# Fitting a minibinder to a CheW-like domain

How does a small protein hold a surface where greasy side chains, charges and exposed backbone lie side by side? It must cover the nonpolar patches without leaving polar groups short of partners. That is the problem posed by this site on a CheW-like domain-containing protein from Campylobacterales.

Target sequence: MEDYIIFTIGDNYYALSVASIQRIIQVPSVTAIPNAHPMVEGMMSYEDRVIKVANFRAMMGMESFEESATGKSQKLLIYQTENAFFGIKVDQIEDIKSLDCSTLKHVDRLEANVSFVEMNGVIEIDDKLVNVIKSVTLPMKEREYNGNINGE

Starting binder, 72 residues: SIVVRNILNYVRELVEIVKDSPKYSLPMMLKSGVGFRLEIDKGHYSLKIYRGKDILFEIESSDVDEFLKLIQ

The predicted pose of the binder on its target:
Amino acid sequence: MEDYIIFTIGDNYYALSVASIQRIIQVPSVTAIPNAHPMVEGMMSYEDRVIKVANFRAMMGMESFEESATGKSQKLLIYQTENAFFGIKVDQIEDIKSLDCSTLKHVDRLEANVSFVEMNGVIEIDDKLVNVIKSVTLPMKEREYNGNINGE
Amino acid sequence: SIVVRNILNYVRELVEIVKDSPKYSLPMMLKSGVGFRLEIDKGHYSLKIYRGKDILFEIESSDVDEFLKLIQ
């Protein structure tokens, strides 16, 4: 059993392991980066660092049409793994649930990590199909203030 | 193309899992710039594979067995 954060973007349900989420915060000001990679929404200040914010809609090939006008606070997941440290904006956090990965309906991933958002599979929770995310990869085209690029 | 074939294989497996759902949507963008969108809505099945504005593959059916045959 492992704990998962269940959230929405548009009408789609997703889950990320709590182990990959350092913190959930209110969305701060996100500063656009001129000529940024399309998968990078911008940057934000976080705990005296500057980190990128992923454009998750672009990573999923979603249209960037204006969301329905709830105006309600989106949340930001601080996604942190051994090889990742960035923010992901989500529309609503629905629940945190313990999931048994043996009941996950696994779908073989596309070959060789060819997607920005890699899926583990699909599970039904409360009559909703939830896409379980294995990992999110953000292109490292621009320097981060933490100096994880060549020439530092 | 190999990218389109890999997407078709992935979608075929996914449809076997989700085909009885009244609603399911999976848009996805690959690092190559190829994207796809699988949609299921009340027994209607659609898949579009694209690069930018170019449609590389597109199919719809209201018969899941026909849909699966056409993407194999």

The binder's first helix lies along the target loop from K105 to L110, while its first strand makes backbone hydrogen bonds with target M59 and M60. All structures and binding effects here come from computation, and none has been measured. Every mutation is in the binder, and each candidate is built on the running best and compared with it.

## Candidate 1: L14Y and L38F

What happens when two leucines become aromatic?

Result: A predicted gain, and both mutations enter the running best. In the first helix, L14 packs against target V107, whereas Y14 reaches V122 as well. F38, in the second strand, stays clear of the target, though neighbouring R37 gains a hydrogen bond to the target's G61 backbone. A ring spanning two valines is a plausible explanation, but the mutations are not tested separately.

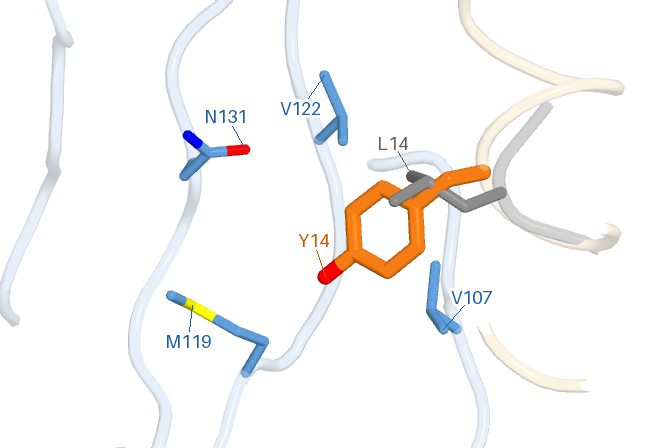
L14Y beside target V107, M119, V122 and N131, with the old side chain gray, the new one orange and target residues blue. Throughout, dashed lines are the polar contacts of just the one model drawn; only those that persist from model to model count as bonds in the text.

## Candidate 2: E13D and R37E

How does the binder fare with a shorter acid in the helix and a reversed charge in the second strand?

Result: The prediction is a loss. Binder E13 packs on target V107 and hydrogen-bonds to the D108 backbone. D13 does neither, yet remains near D108's negative charge, so it probably keeps the repulsion without the compensation. E37 also gives up the bond to target G61.

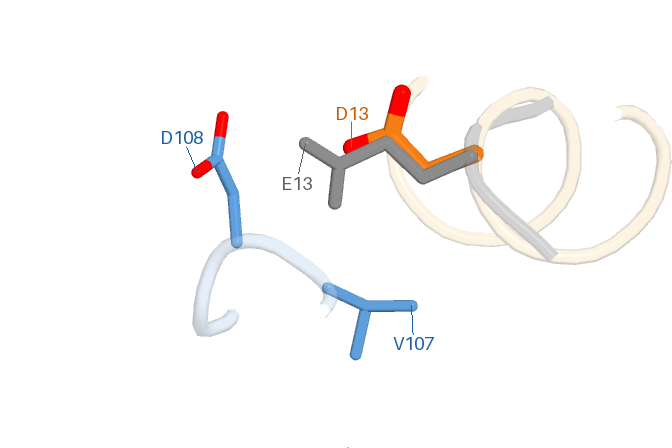
E13D with target V107 and D108.

## Candidate 3: Y14L and M29K

What follows from restoring leucine at 14 and putting lysine in the first strand?

Result: This pair brings a predicted loss. L14 only grazes the two target valines that tyrosine covers. K29 still touches target G61, but loses methionine's packing and backbone hydrogen bond with M59. A charged tip may suit that nonpolar neighbour poorly, though either mutation could be responsible.

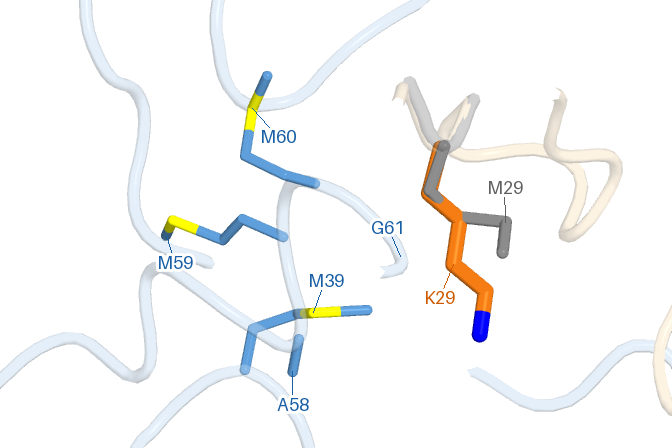
M29K with target M39, A58, M59, M60 and G61.

## Candidate 4: Y10F, E13Q and D54E

What comes of removing a hydroxyl, neutralizing one acid and lengthening another?

Result: The three give a predicted gain and are carried forward. In the helix, F10 keeps target R109 and L110 and trades V107 for M119, a fitting partner for a nonpolar ring. Q13 preserves the hydrogen bond to the target's D108 backbone without placing like charges together. E54, in the fourth strand, has no lasting contact. The helix mutations are the likelier contributors.

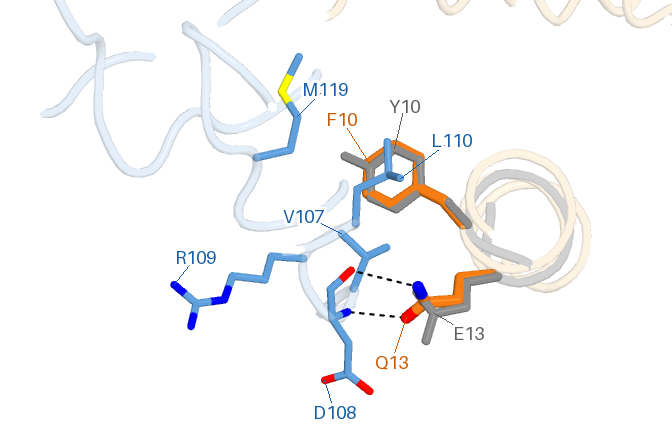
Y10F and E13Q with target V107, D108, R109, L110 and M119.

## Candidate 5: I7F and K31A

How does a larger helix residue combine with a smaller loop residue?

Result: A loss is predicted. F7 packs on target L110, which I7 only brushes. A31 keeps its backbone bond to target V114 but loses lysine's contacts with N113 and S115, suggesting that the long side chain helps cover this loop. Binder N6 also loses a hydrogen bond to target E111.

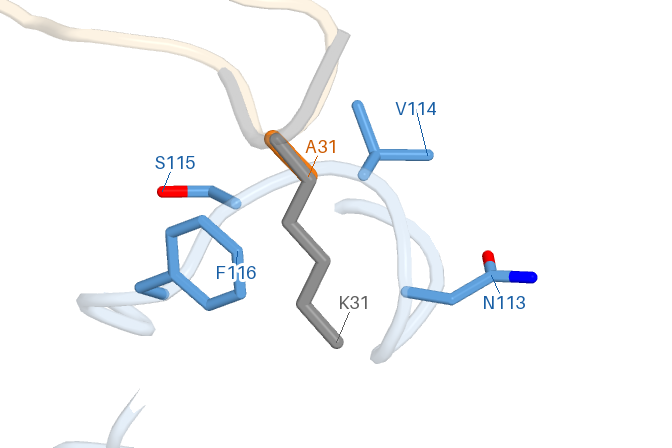
K31A with target N113, V114, S115 and F116.

## Candidate 6: Q13S and M29R

What do serine at 13 and arginine at 29 do?

Result: Together they produce a predicted loss. S13 keeps glutamine's contacts with target V107 and D108, including the hydrogen bond, and R29 packs on target M39 and G61 as methionine does. Binder F10 shifts from target R109 to D108. These contacts do not explain the outcome.

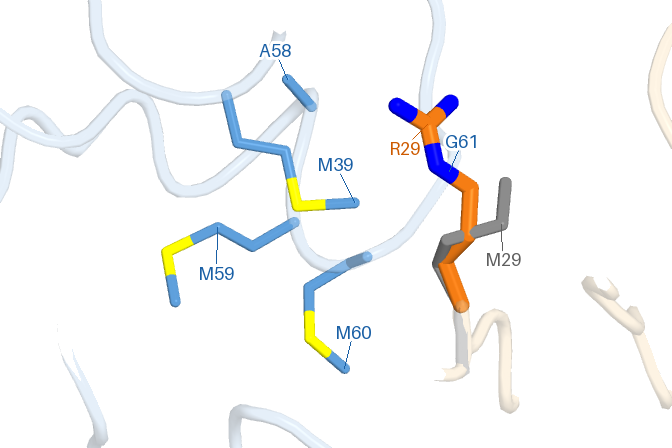
M29R with target M39, A58, M59, M60 and G61.

## Candidate 7: Y14I, S25Y and L26A

What if an aromatic ring leaves the helix and another appears in the first strand, beside an alanine?

Result: The predicted loss is large, and the binder has no reliable placement. Y14 had packed on target V107 and V122, while S25 and L26 made only glancing contacts. Isoleucine may be too short to replace the ring, but there are no new contacts to check this against.

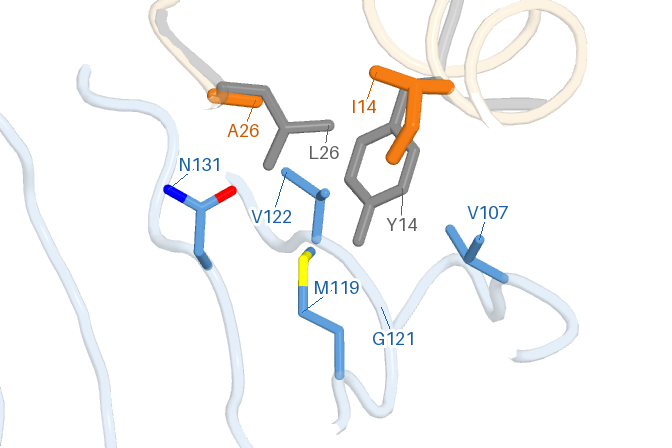
Y14I and L26A with target V107, M119, G121, V122 and N131.

## Candidate 8: N6S, S21T and Y24F

How do three conservative mutations add up?

Result: They amount to a predicted loss. Loop residue T21 packs more fully on target L129, and F24 in the first strand adds V122. However, F24 lacks tyrosine's hydrogen bond to target N131, and the shorter S6 loses the one to E111. Binder K23's salt bridge with target D11 goes too. The added packing may not repay these polar contacts.

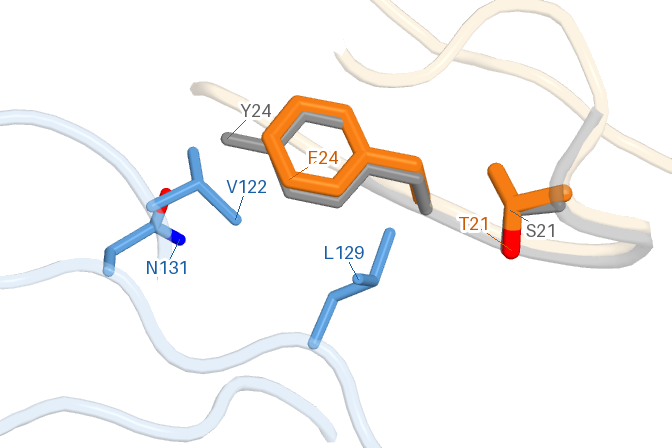
Y24F and S21T with target V122, L129 and N131.

## Candidate 9: V18Y and K31L

What is the effect of tyrosine at 18 with leucine at 31?

Result: A large predicted loss, with no dependable model of the complex. V18, in the helix, had fitted against target V122 and L129, where tyrosine may be too bulky. K31 had lain along target N113 to F116, and leucine offers neither its reach nor its polar tip.

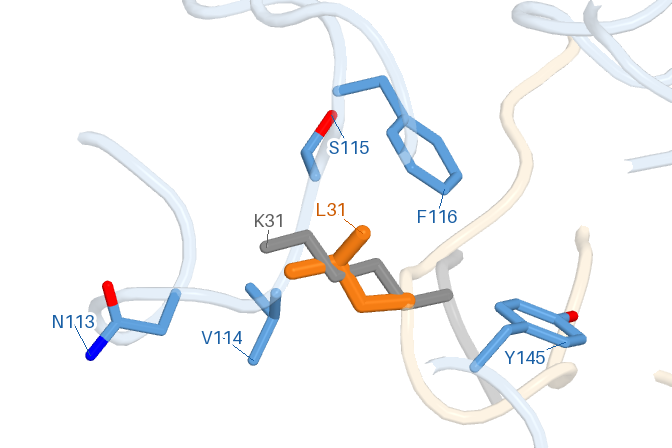
K31L with target N113, V114, S115, F116 and Y145.

## Candidate 10: Q13L, V18I and Y50W

Does making three side chains greasier or larger change the prediction?

Result: It does, to a large predicted loss. L13 has only faint contact with target V107 and D108, and cannot supply glutamine's side-chain hydrogen bond. I18 keeps valine's partners, and W50 in the third strand skims target G61 as before. Binder F10 also loses target M119, and K23 its salt bridge. Position 13 is a reasonable suspect, though not isolated.

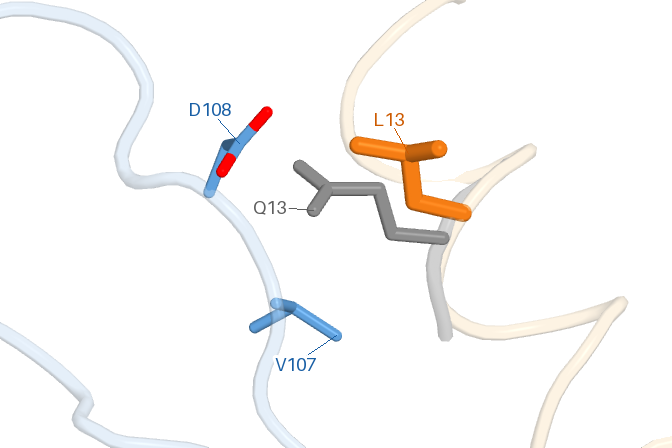
Q13L with target V107 and D108.

## Candidate 11: F10M and Y24L

What happens when two aromatic residues become aliphatic?

Result: The model finds no convincing bound arrangement, a large predicted loss. F10 had covered target R109, L110 and M119, and Y24 had packed on L129 and hydrogen-bonded to N131. Both replacements lack a broad, flat face, and leucine also lacks the hydroxyl, so two separate anchors may weaken at once.

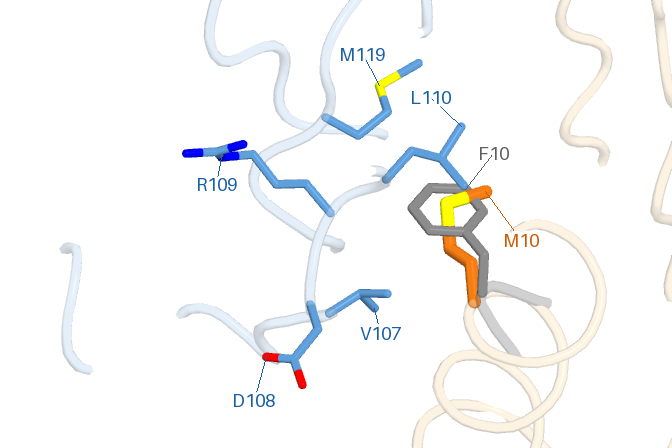
F10M with target V107, D108, R109, L110 and M119.

## Candidate 12: V18F and F36M

What if phenylalanine is added at 18 and removed at 36?

Result: This exchange gives a large predicted loss and leaves the binder's position uncertain. F36, in the second strand, had packed on target L110. As with tyrosine, a ring at 18 may crowd target V122 and L129, although neither aromatic is tested alone.

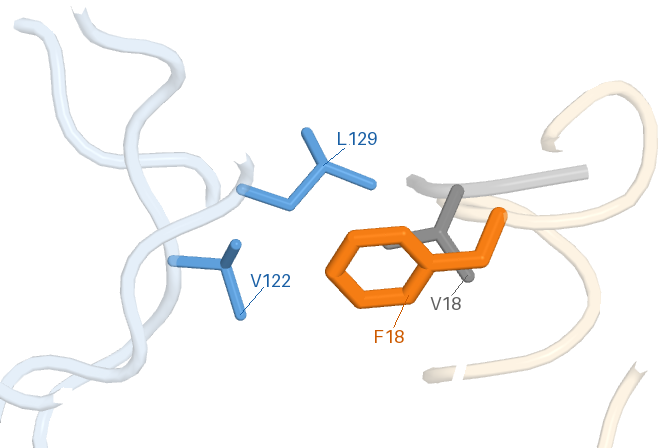
V18F with target V122 and L129.

## Candidate 13: V4I and S21A

What difference does it make to add one carbon and remove one hydroxyl?

Result: A predicted gain, and both mutations join the running best. I4, in the helix, has no persistent target contact, and A21 just brushes target L129, as serine does. Elsewhere, binder M29 leaves target M39 and recovers its packing and backbone bond with M59. The effect may be indirect, since the mutated residues' own contacts do not account for it.

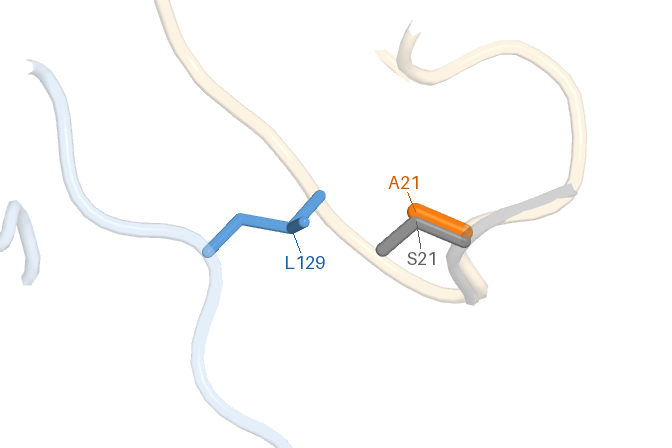
S21A with target L129.

## Candidate 14: Q13Y and Y14L

How does the helix respond when its tyrosine moves back one position?

Result: The move brings a large predicted loss. Y13 keeps target V107 but hydrogen-bonds to the backbone of H106 in place of D108. L14 scarcely reaches target V107 and V122, and binder F10, I17 and F36 lose M119, V122 and L110 respectively. A ring at 13 apparently cannot stand in for one at 14.

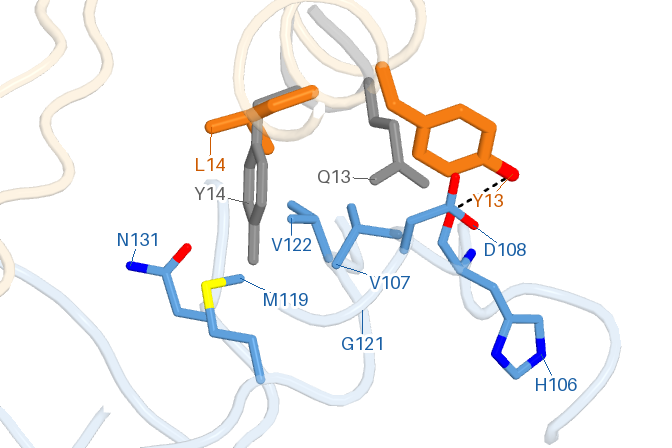
Q13Y and Y14L with target H106, V107, D108, M119, V122 and N131.

## Candidate 15: V3I, S25Q and S62D

What do mutations spread across the helix, first strand and a distant loop achieve?

Result: They add up to a predicted loss. The longer Q25 gains a hydrogen bond to target N12, while I3 and D62 stay off the interface. Binder M29 stops packing on target M59, and F36 on L110. An exposed hydrogen bond competes with water and may be worth less than that packing.

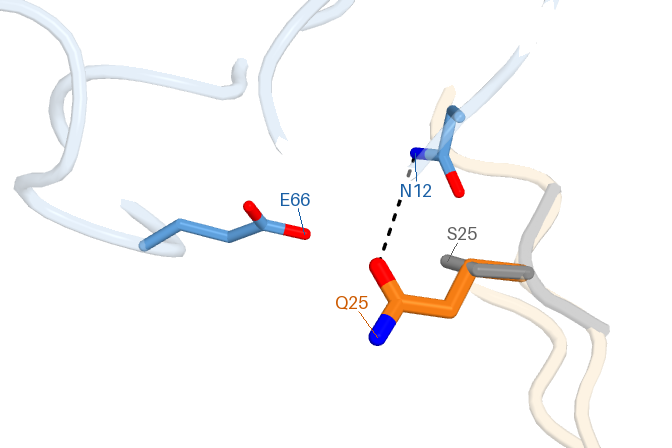
S25Q with target N12 and E66.

## Candidate 16: Y14R, K23A and P27A

What follows from arginine in the helix and two alanines in the first strand?

Result: The outcome is a predicted loss. R14 keeps both target valines and adds a hydrogen bond to N131. A23 only grazes the target, A27 loses proline's packing on target M62, and binder M28 loses its backbone bond to M60. Proline may help set the strand's shape, so arginine cannot be singled out.

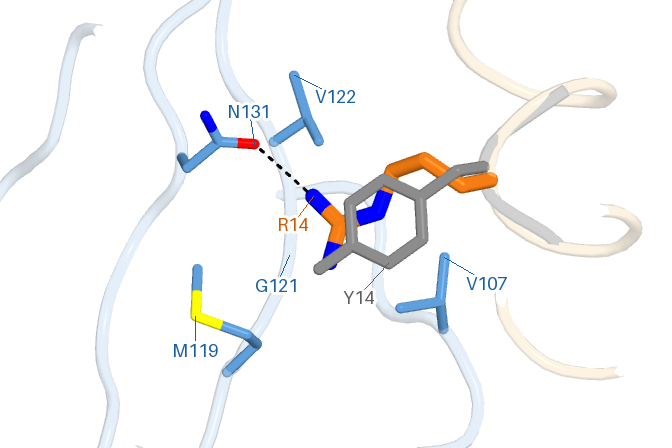
Y14R with target V107, M119, G121, V122 and N131.

## Candidate 17: F10M and L26Y

How does methionine at 10 fare alongside tyrosine at 26?

Result: A loss is predicted. M10 retains target L110 but gives up R109 and M119. Y26 packs on M119 from the first strand, yet binder N6 and F36 lose their contacts with target E111 and L110. Both M10 candidates are consistent with a preference for a ring here.

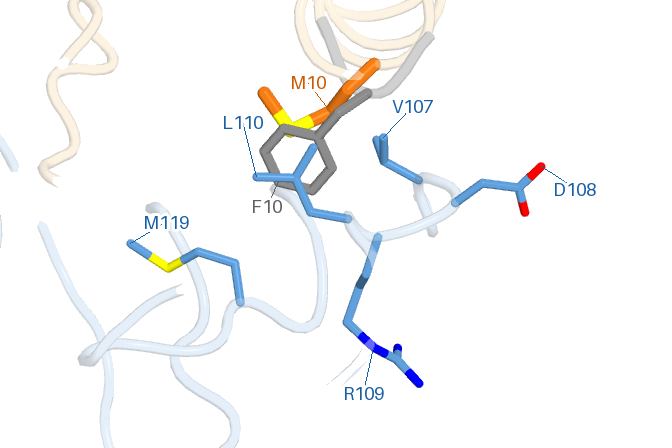
F10M with target V107, D108, R109, L110 and M119.

## Candidate 18: R37H and Y50F

What happens when two residues in the second and third strands become smaller?

Result: The pair yields a predicted loss. R37 lightly touches target G61 and M62, and Y50 lightly touches G61, whereas neither replacement keeps a regular contact. Such faint contacts explain little, and effects on the binder's own sheet are possible.

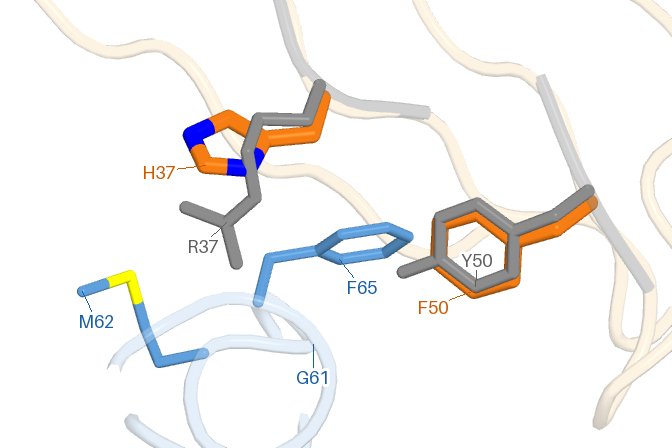
R37H and Y50F with target G61, M62 and F65.

## Candidate 19: Q13S, Y14L and A21Y

What comes of two smaller helix residues and a tyrosine in the following loop?

Result: The combination gives a predicted loss. Y21 packs on target E124 and L129 and hydrogen-bonds to E124, while S13 keeps glutamine's contacts. L14 holds target V107 but loses V122, and binder F10 loses R109. The new loop contacts seem not to offset the changes along the helix.

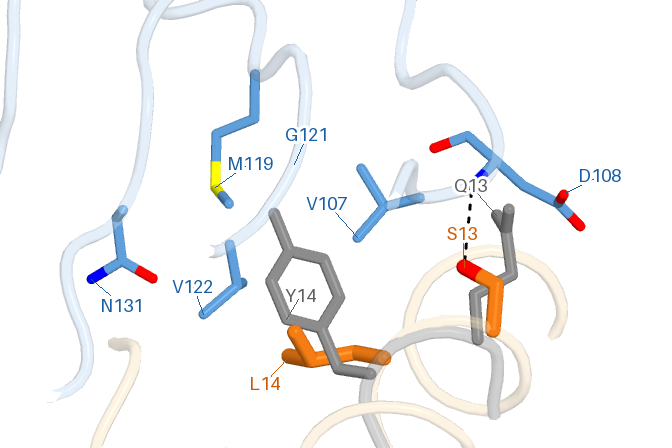
Q13S and Y14L with target V107, D108, M119, V122 and N131.

## The final design

Candidate 13 is the overall best, with a confidently modelled interface and a large predicted gain over the start. It carries V4I, Y10F, E13Q, L14Y, S21A, L38F and D54E.

Final sequence: SIVIRNILNFVRQYVEIVKDAPKYSLPMMLKSGVGFRFEIDKGHYSLKIYRGKEILFEIESSDVDEFLKLIQ

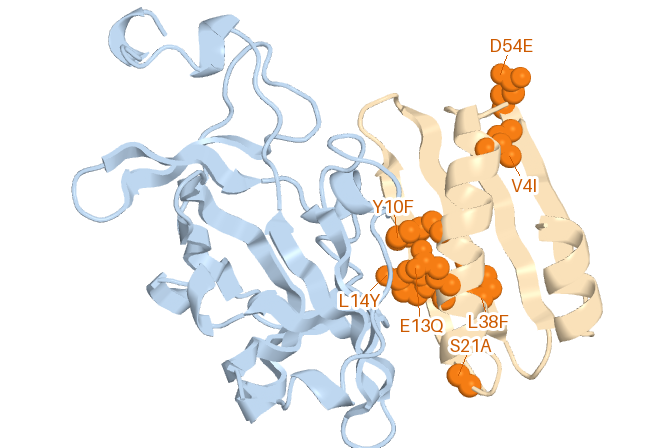
The final complex, with the target pale blue, the binder pale orange and side chains that differ from the start as orange spheres.

## What this target wants from a binder

Because mutations are tested in groups, these preferences are inferences. Along the binder's helix, the predictions favor phenylalanine at 10 against target R109, L110 and M119, and tyrosine at 14 across V107 and V122. They favor neutral glutamine at 13 for the backbone of acidic target D108, and asparagine at 6 for E111. Compact nonpolar I17 and V18 complete the cover of target V122 and reach K105 and L129.

Beyond the helix, the predictions favor a small residue at 21, tyrosine at 24 for target L129 and N131, and proline at 27 against M62. Binder M28 and M29 supply backbone bonds to target M60 and M59, K31 lies along N113 to F116, and F36 covers L110.

The predictions argue against an acid at 13, shorter aliphatic residues at 14, a ring at 18, a positive charge at 29, and alanine or leucine at 31. They favor keeping the helix packing and backbone bonds together over trading either for a new contact at the rim.